Student: The target is a PilZ domain-containing protein from bacteria: MGTQIEINDTLKLTAERGFPARPQVGQTYDFSLPGARLFHRPPVRVFLVEELGGKWKFAGHALIVSQTIDSEADRTSGRFRILKLYDAEYARLATLHESPPGKSYY

The starting design is a 77-residue minibinder: GLSPGEERRVRRRLRAMARRYLRRRLGVEVPPNFPAAPYADFLSELFAALFERAVEALKDEGVTPEDVKRALVRVLQ

The predicted pose of the binder on its target:
């Protein structure tokens, strides 16, 4: 029986943290996040979320290829591969809130 | 859009999908009367996951992605 990968988390990125300028399905990119962030339950499929101009939207799916938590530097870095990109209309409908609410949804 | 009867049927299916997803995602038993409030911290992730599943499950039943979004927002309120 093959392993079914469920989406377990989100990877939210500004451009400086690794959201690619020209995202492509099948490509692998680097990410770097402040804080100690653990992506759970390998293999880790996540929603890919773009954060731009104080707004965020669900852009597609990614697989976390690797991650390193540096507890002393309080950072998490790694690599992700894009598995799927939504078209613009689908992304709009799949995104419940365009701007992060004042509550902790992270 | 959906008639009131169609919308109730769709909402019932969406609640069942949400319950199954949360059980697998969080490892907890979710009551049959799915309460939205305790899961507010996961709301956007939950919405995106359920939206995708529901659009695929209902694509051949005359239910549009816009109908799914409308009904799912109501389920998660």
């Amino acid at each position: 029986m093959g392993t079914q990968i469920e989406i377990n988390d989100t990877l939210k990125l500004t451009a400086e943290r690794g959201f690619p300028a020209r995202p492509q399905v099948g490509q692998t990119y680097d990410f770097s996040l402040p804080g100690a962030r653990l992506f759970h339950r390998p293999p880790v499929r996540v929603f890919l979320v773009e954060e731009l101009g104080g707004k965020w939207k669900f852009a597609g799916h990614a697989l976390i290829v690797s991650q390193t938590i540096d507890s002393e530097a309080d950072r998490t870095s790694g690599r992700f591969r894009i598995l799927k990109l939504y078209d613009a209309e689908y992304a709009r409908l799949a995104t419940l809130h365009e701007s992060p609410p004042g509550k902790s949804y992270y | 859009g959906l008639s009131p009867g169609e919308e109730r049927r769709v909402r019932r299916r969406l609640r069942a999908m949400a319950r199954r997803y949360l059980r697998r995602r969080l490892g907890v038993e979710v009551p049959p009367n799915f309460p939205a409030a305790p899961y507010a911290d996961f709301l956007s992730e939950l919405f995106a996951a359920l939206f995708e599943r529901a659009v695929e499950a209902l694509k051949d039943e005359g239910v549009t992605p816009e109908d799914v979004k409308r009904a799912l927002v109501r389920v998660l309120q």

How does it sit on the target?

Tutor: The structures and binding effects described here, however plausible, are computed rather than measured. The binder's second helix lies across a largely hydrophobic surface formed by target Phe47, Trp56, Phe58, Tyr90, Leu93, Ala94 and Leu96. Its first helix meets the target loop around Glu6 to Asn8, and its third meets the target helix carrying Glu89 and Arg92.

Student: Binder Arg25, in the first helix, rests on target Asn8 and hydrogen-bonds to its backbone, while Pro65, in the third, grazes target Leu93. Might the R25H, P65L variant be expected to bind more poorly?

Tutor: Yes, far poorer binding is expected, and no reliable pose emerges. Histidine may be too short to keep the backbone bond, though either replacement could be responsible.

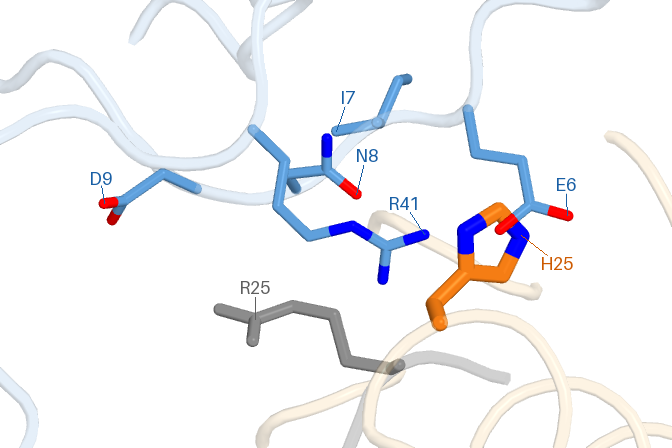
R25H laid onto the earlier pose near target Asn8 and Asp9, with the old side chain gray, the new one orange and target residues blue. The close-ups each come from a single predicted structure, whose polar contacts are dashed; the discussion ignores those that don't recur across predictions.

Student: Binder Arg24 forms a salt bridge with target Glu6. Glu52, in the second helix, forms one with target Lys84 and hydrogen-bonds to target His61. Label the R24Y, E52W variant as a predicted gain, loss or neutral.

Tutor: A large predicted loss, with no dependable placement of the binder. Neither aromatic side chain can form a salt bridge, which probably matters, but their effects cannot be separated.

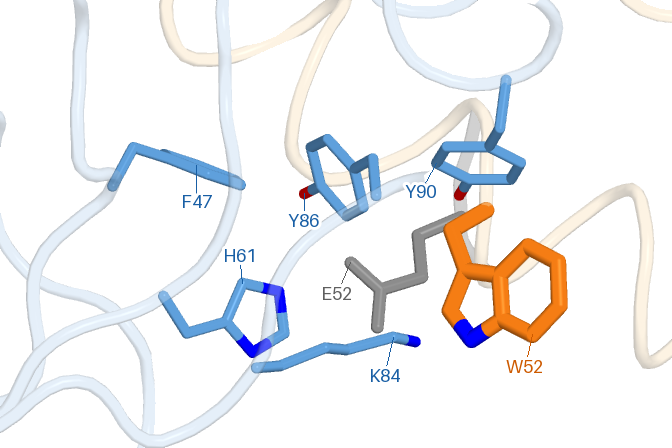
E52W laid onto the earlier pose near target His61, Lys84 and Tyr86.

Student: The binder's own Phe47, in the second helix, lies against target Ala94 and Leu96. Is predicted binding diminished in the F47H variant?

Tutor: No, it is enhanced, and this becomes the incumbent, the design that subsequent variants build on and are compared with. His47 keeps both contacts and adds target Thr95. Binder Arg25 gains a salt bridge with target Asp9, while binder Lys69 loses its bond to the backbone of target Arg92. A smaller, polar ring may suit the exposed backbone where the target helix ends.

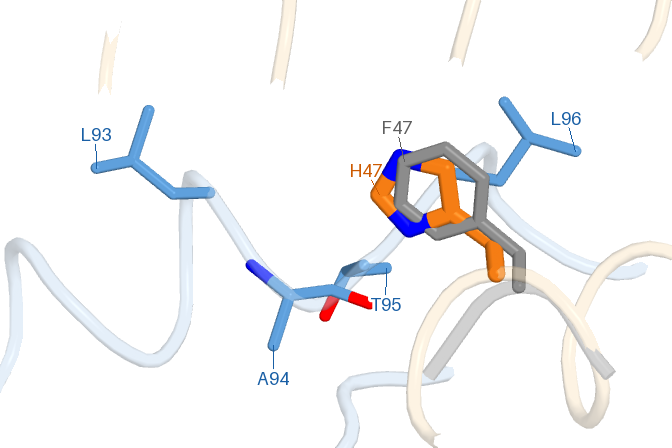
F47H beside target Ala94, Thr95 and Leu96.

Student: Binder Glu66, in the third helix, sits near the similarly charged target Glu89. Categorise E66V: is it expected to be affinity-enhancing, affinity-reducing or affinity-neutral?

Tutor: Strongly affinity-reducing in the prediction, which settles on no trustworthy pose. Removing a repulsion is evidently not enough. Perhaps this charged neighbourhood needs a long, polar side chain, whereas valine is short, hydrophobic and a poor helix former.

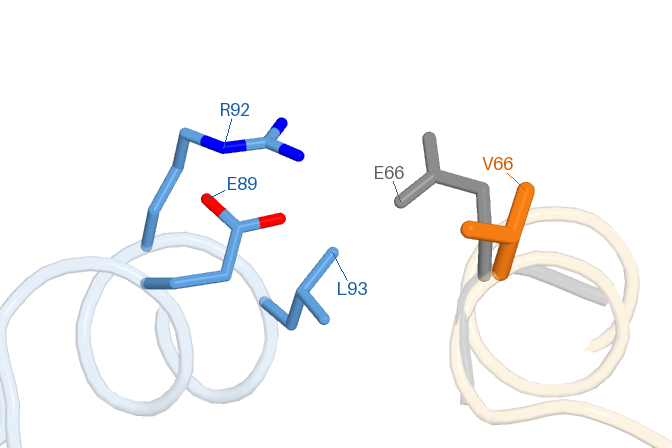
E66V laid onto the earlier pose near target Glu89, Arg92 and Leu93.

Student: Binder Glu66 therefore still faces target Glu89, and Phe42, in a binder loop, brushes target Tyr106. Is the F42I, E66R variant predicted to strengthen or weaken binding?

Tutor: Predicted to strengthen it, and both replacements are kept. Arg66 forms a salt bridge with target Glu89 and leans on Leu93, despite the positive target Arg92 nearby. Ile42 only skims target Tyr105. Binder Leu43 now packs against target Leu96, and binder Glu52 gains a hydrogen bond to target Tyr86. The charge reversal is a plausible cause, although it is not isolated.

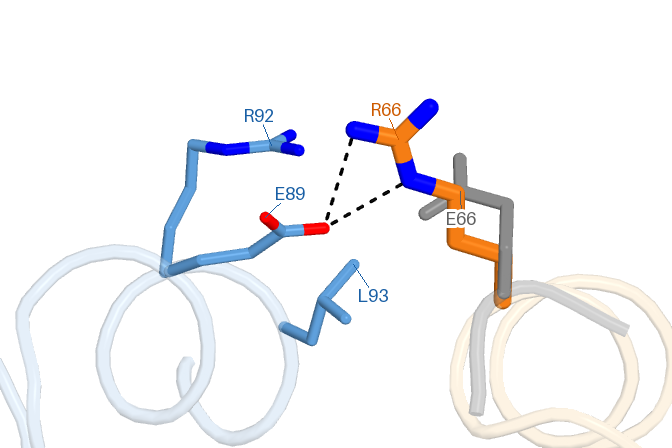
E66R beside target Glu89, Arg92 and Leu93.

Student: In the second helix, Leu43 touches target Leu96, and Ser44 sits against target Trp56 and Phe58. Might the L43V, S44P variant be expected to bind more poorly?

Tutor: No, predicted binding is similar, so the incumbent stays. Val43 has no lasting contact, and Pro44 only brushes the target's aromatic rings. Small shifts elsewhere may compensate: binder His47 trades a backbone bond at target Ala94 for one at Leu93, and binder Glu52 gains contact with target Phe47 and Tyr90.

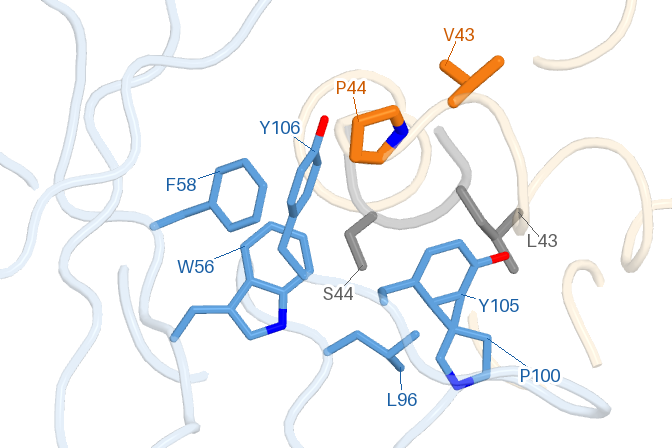
S44P and L43V near target Trp56, Phe58 and Leu96.

Student: Binder Tyr21, in the first helix, lightly touches target Ile7 and Asn8, and binder Ser44 still meets target Trp56 and Phe58. Is the Y21R, S44F variant a predicted gain, loss or neutral?

Tutor: A large predicted loss, without a credible pose. Phenylalanine may be too bulky for the space serine occupies, but the new arginine could also contribute.

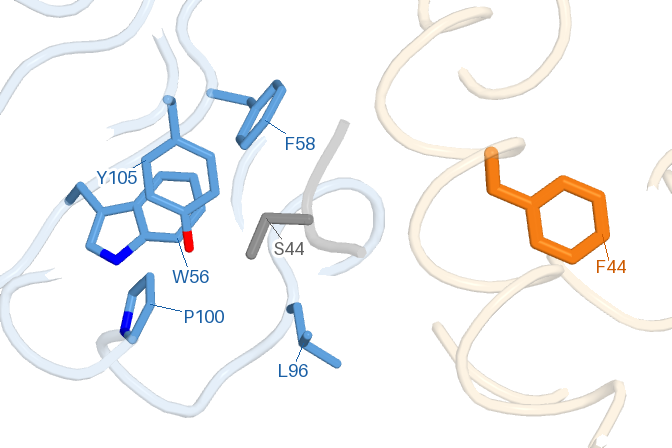
S44F laid onto the earlier pose near target Trp56 and Phe58.

Student: In the second helix, Glu45 contacts target Asp9, Thr10 and Phe47, bringing two negative charges together, while binder Leu50 has no regular partner on the target. Is modelled binding diminished in the E45N, L50V variant?

Tutor: No, it is enhanced, and both replacements join the incumbent. Asn45 touches that area only lightly, and Val50 still makes no steady contact. Easing repulsion from target Asp9 may help, though an effect of Val50 within the binder cannot be excluded.

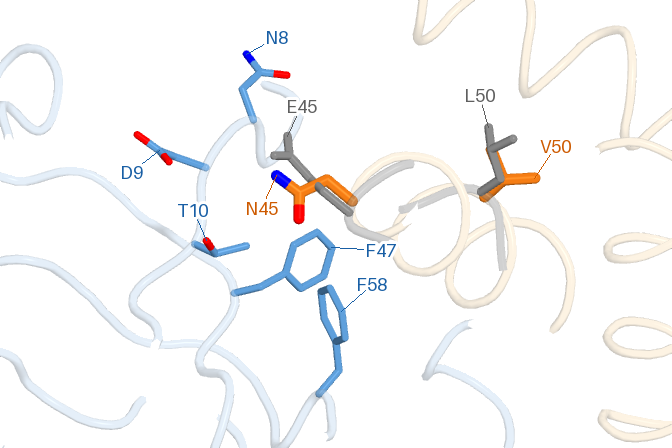
E45N and L50V with target Asp9, Thr10 and Phe47.

Student: Binder Ala49, in the second helix, rests on target Phe47. Would you expect A49R to enhance affinity, reduce it or leave it alone?

Tutor: It is predicted to be affinity-neutral and is not kept. Arg49 retains the contact, reaches target Ile7 and forms a salt bridge with target Glu6. It also approaches target Arg45, and that repulsion may cancel the benefit.

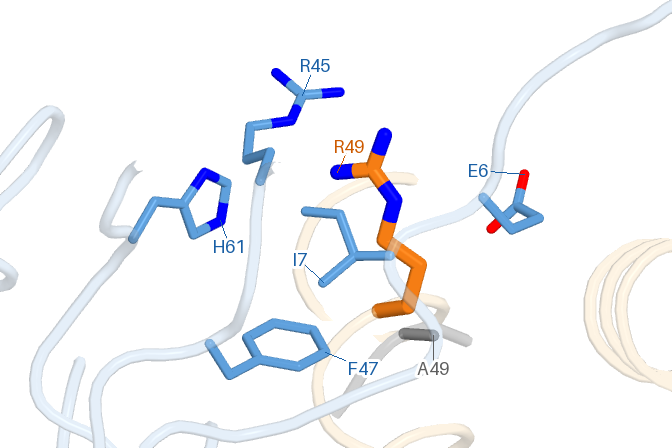
A49R among target Glu6, Ile7, Arg45 and Phe47.

Student: With the same alanine on target Phe47, is A49V predicted to strengthen or weaken binding?

Tutor: Predicted to weaken it. Val49 still meets that ring, and binder Asp41 gains contact with target Tyr105, so the contacts do not explain the loss. Since the larger arginine is tolerated, the trouble may be valine's branching close to the helix backbone.

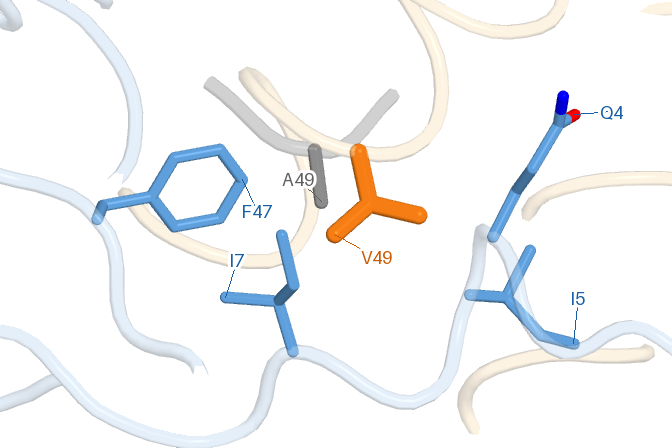
A49V near target Ile7 and Phe47.

Student: Binder Glu52 hydrogen-bonds to target His61 and Tyr86, rests against that tyrosine and pairs with target Lys84. Might the E52S variant be expected to bind more poorly?

Tutor: Yes, far poorer binding is expected. Ser52 hydrogen-bonds to target Tyr86 and Tyr90, but the links to His61 and Lys84 are gone. Serine probably lacks both the reach and the charge this site favors.

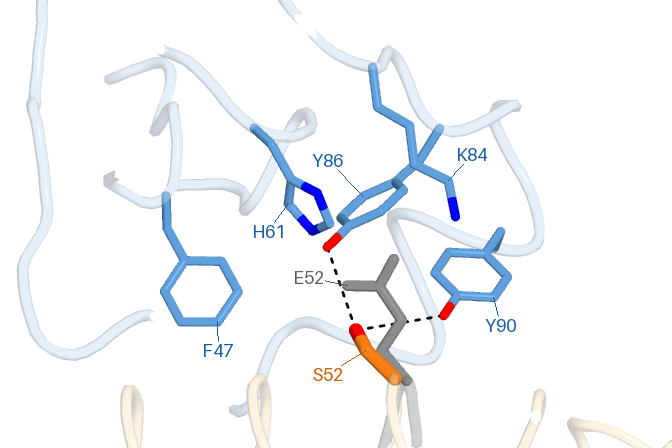
E52S among target His61, Lys84, Tyr86 and Tyr90.

Student: E52Y replaces the same glutamate, with its links to target His61, Lys84 and Tyr86. Label its predicted effect as gain, loss or neutral.

Tutor: A predicted loss. The binder shifts, and Tyr52 lies against target Gln4, Ile7, Phe47 and His61, with hydrogen bonds to Gln4 and the Ile5 backbone. The salt bridge to target Lys84 disappears, as does one between binder Arg53 and target Glu6. The added packing apparently cannot make up for them.

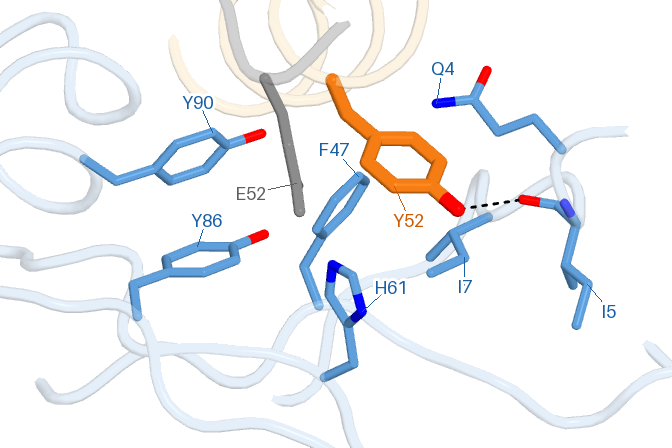
E52Y near target Gln4, Ile5, Ile7, Phe47 and His61.

Student: Binder Asn45 skims target Asn8, Asp9, Thr10, Phe47 and Phe58, and binder Ala49 sits on target Phe47. Is predicted binding diminished in the N45E, A49D variant?

Tutor: No, it is about the same, and the incumbent stays. Glu45 packs more closely but again neighbours target Asp9. Asp49 contacts target Glu6 and Phe47 and hydrogen-bonds to the Ile7 backbone, while binder Arg53 loses its salt bridge. The new contacts may offset the charge penalty, or that penalty may be small.

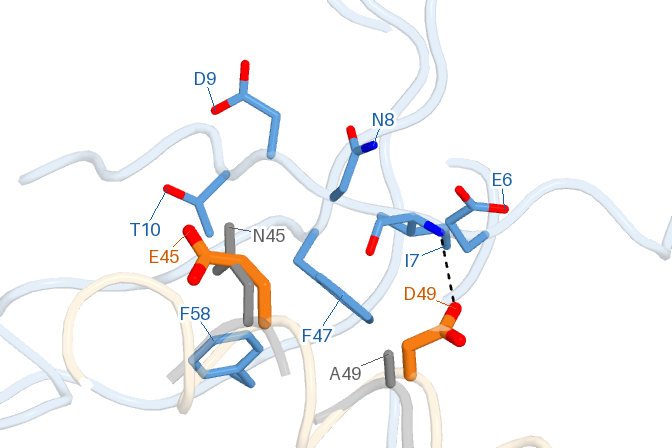
N45E and A49D beside target Glu6, Ile7, Asp9 and Phe47.

Student: Binder Leu43 rests on target Leu96, while Val73, in the third helix, makes no consistent target contact. How would you categorise the expected effect of L43R with V73R on affinity?

Tutor: Affinity-reducing, by prediction. Arg43 forms a salt bridge with target Glu98, and Arg73 finds no steady partner. The pose shifts, binder Arg25 moves from target Asn8 to Asp9, and binder Arg53 loses target Glu6. The new pairing may pull the binder out of position, though Arg73 could act indirectly.

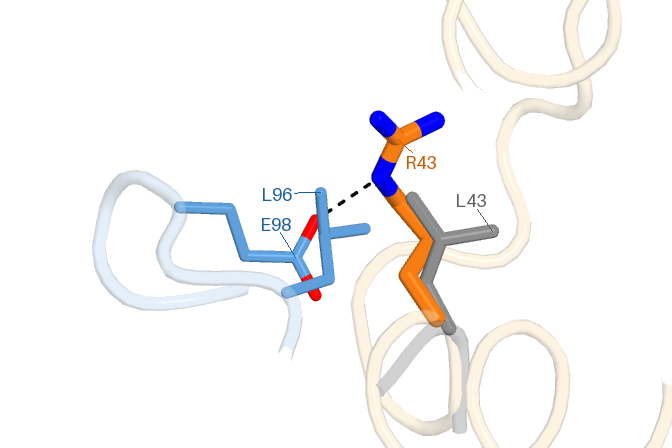
L43R near target Leu96 and Glu98, with the old binder laid onto the new pose.

Student: Binder Ala48, in the second helix, nestles against target Phe47 and Phe58, and binder Asn45 brushes those rings and the target loop around Asp9. Is the N45Y, A48V variant predicted to strengthen or weaken binding?

Tutor: Predicted to weaken it. Tyr45 contacts target Asn8, Asp9, Thr10 and Tyr106, and Val48 keeps both rings, but binder Leu43 comes off target Leu96. Extra bulk at either position may keep the helix from seating closely.

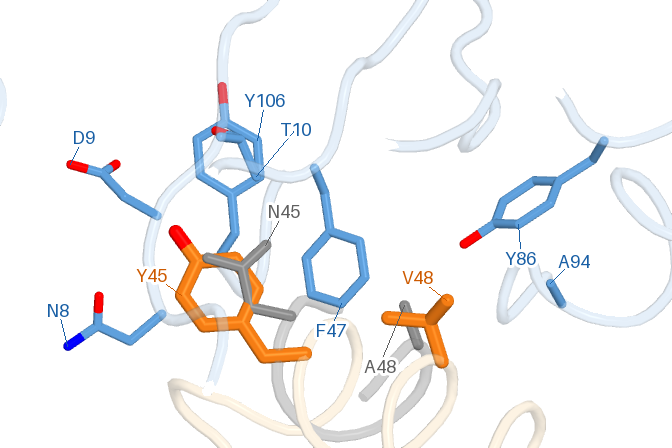
N45Y and A48V near target Asp9, Thr10, Phe47 and Tyr106.

Student: The incumbent keeps Leu43 on target Leu96, and Ala48 on target Phe47 and Phe58. Might the L43R, A48L variant be expected to bind more poorly?

Tutor: Yes, much poorer binding is expected. Both new side chains keep those partners, and Arg43 adds a salt bridge to target Glu98. Yet the binder moves, its Ser44 leaving target Phe58 and its Arg25 leaving target Asn8. Leucine may wedge the helix away, although the other variant carrying Arg43 also shifts, so the blame is uncertain.

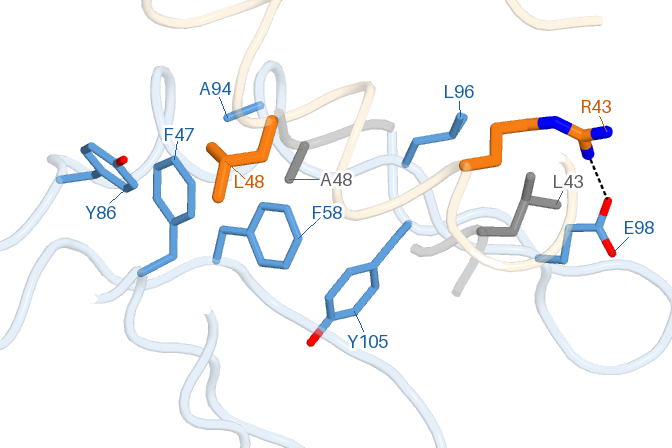
A48L and L43R with target Phe47, Phe58, Leu96 and Glu98.

Student: Consider binder Glu52 again, bonded to target His61, Lys84 and Tyr86. Is E52H a predicted gain, loss or neutral?

Tutor: A predicted loss. In an altered pose, His52 lies against target Ile7 and Phe47 and makes none of glutamate's polar links. As with serine and tyrosine, the missing carboxylate is the likely cause.

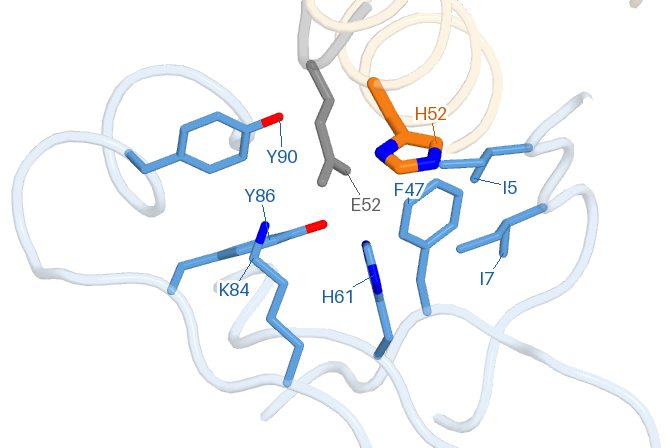
E52H with target Ile7, Phe47, His61 and Lys84.

Student: Binder Lys69, in the third helix, lies along target Leu93 and hydrogen-bonds to the backbone of Leu93 and Thr95. Is computed binding diminished in the K69I variant?

Tutor: Yes, greatly diminished, and the prediction gives no convincing pose. Lysine's amino group probably caps the free carbonyls at the end of the target helix, which isoleucine cannot do.

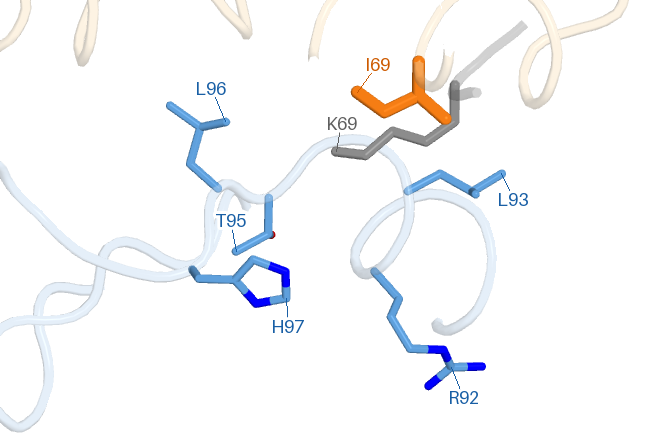
K69I near target Arg92, Leu93 and Thr95.

Student: Which design ranks best overall?

Tutor: The incumbent, carrying F42I, E45N, F47H, L50V and E66R, has a confidently modelled interface and is predicted to bind far better than the start. Its sequence is: GLSPGEERRVRRRLRAMARRYLRRRLGVEVPPNFPAAPYADILSNLHAAVFERAVEALKDEGVTPRDVKRALVRVLQ

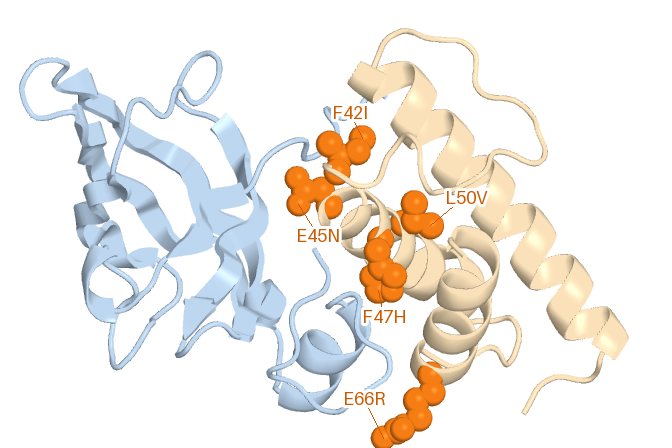
The whole final complex, with the target pale blue, the binder pale orange and side chains that differ from the start as orange spheres.

Student: What does this target want from a binder?

Tutor: The predictions favor a closely seated second helix. Small side chains at binder positions 44 and 48 fit against target Trp56, Phe58 and Phe47. Hydrophobic Leu43 covers target Leu96, and Phe51, which is never varied, covers target Tyr90, Leu93 and Ala94. At binder position 47, histidine is preferred to phenylalanine and can bond to the target backbone.

Around that core, they favor polar anchors: glutamate at 52 for target His61, Lys84 and Tyr86, and lysine at 69 for the end of the target helix. Less certainly, because the evidence comes from paired replacements, they favor arginine at 66 facing target Glu89, arginine at 25 reaching target Asn8, and a modest neutral residue at 45. Binder Arg53 adds a salt bridge to target Glu6.

They disfavor giving up the anchors at 52 or 69, valine at 49 or 66, and probably bulk at 44 or 48 and arginine at 43. Extra contacts bring no predicted benefit here when the binder shifts and loses the ones it already has.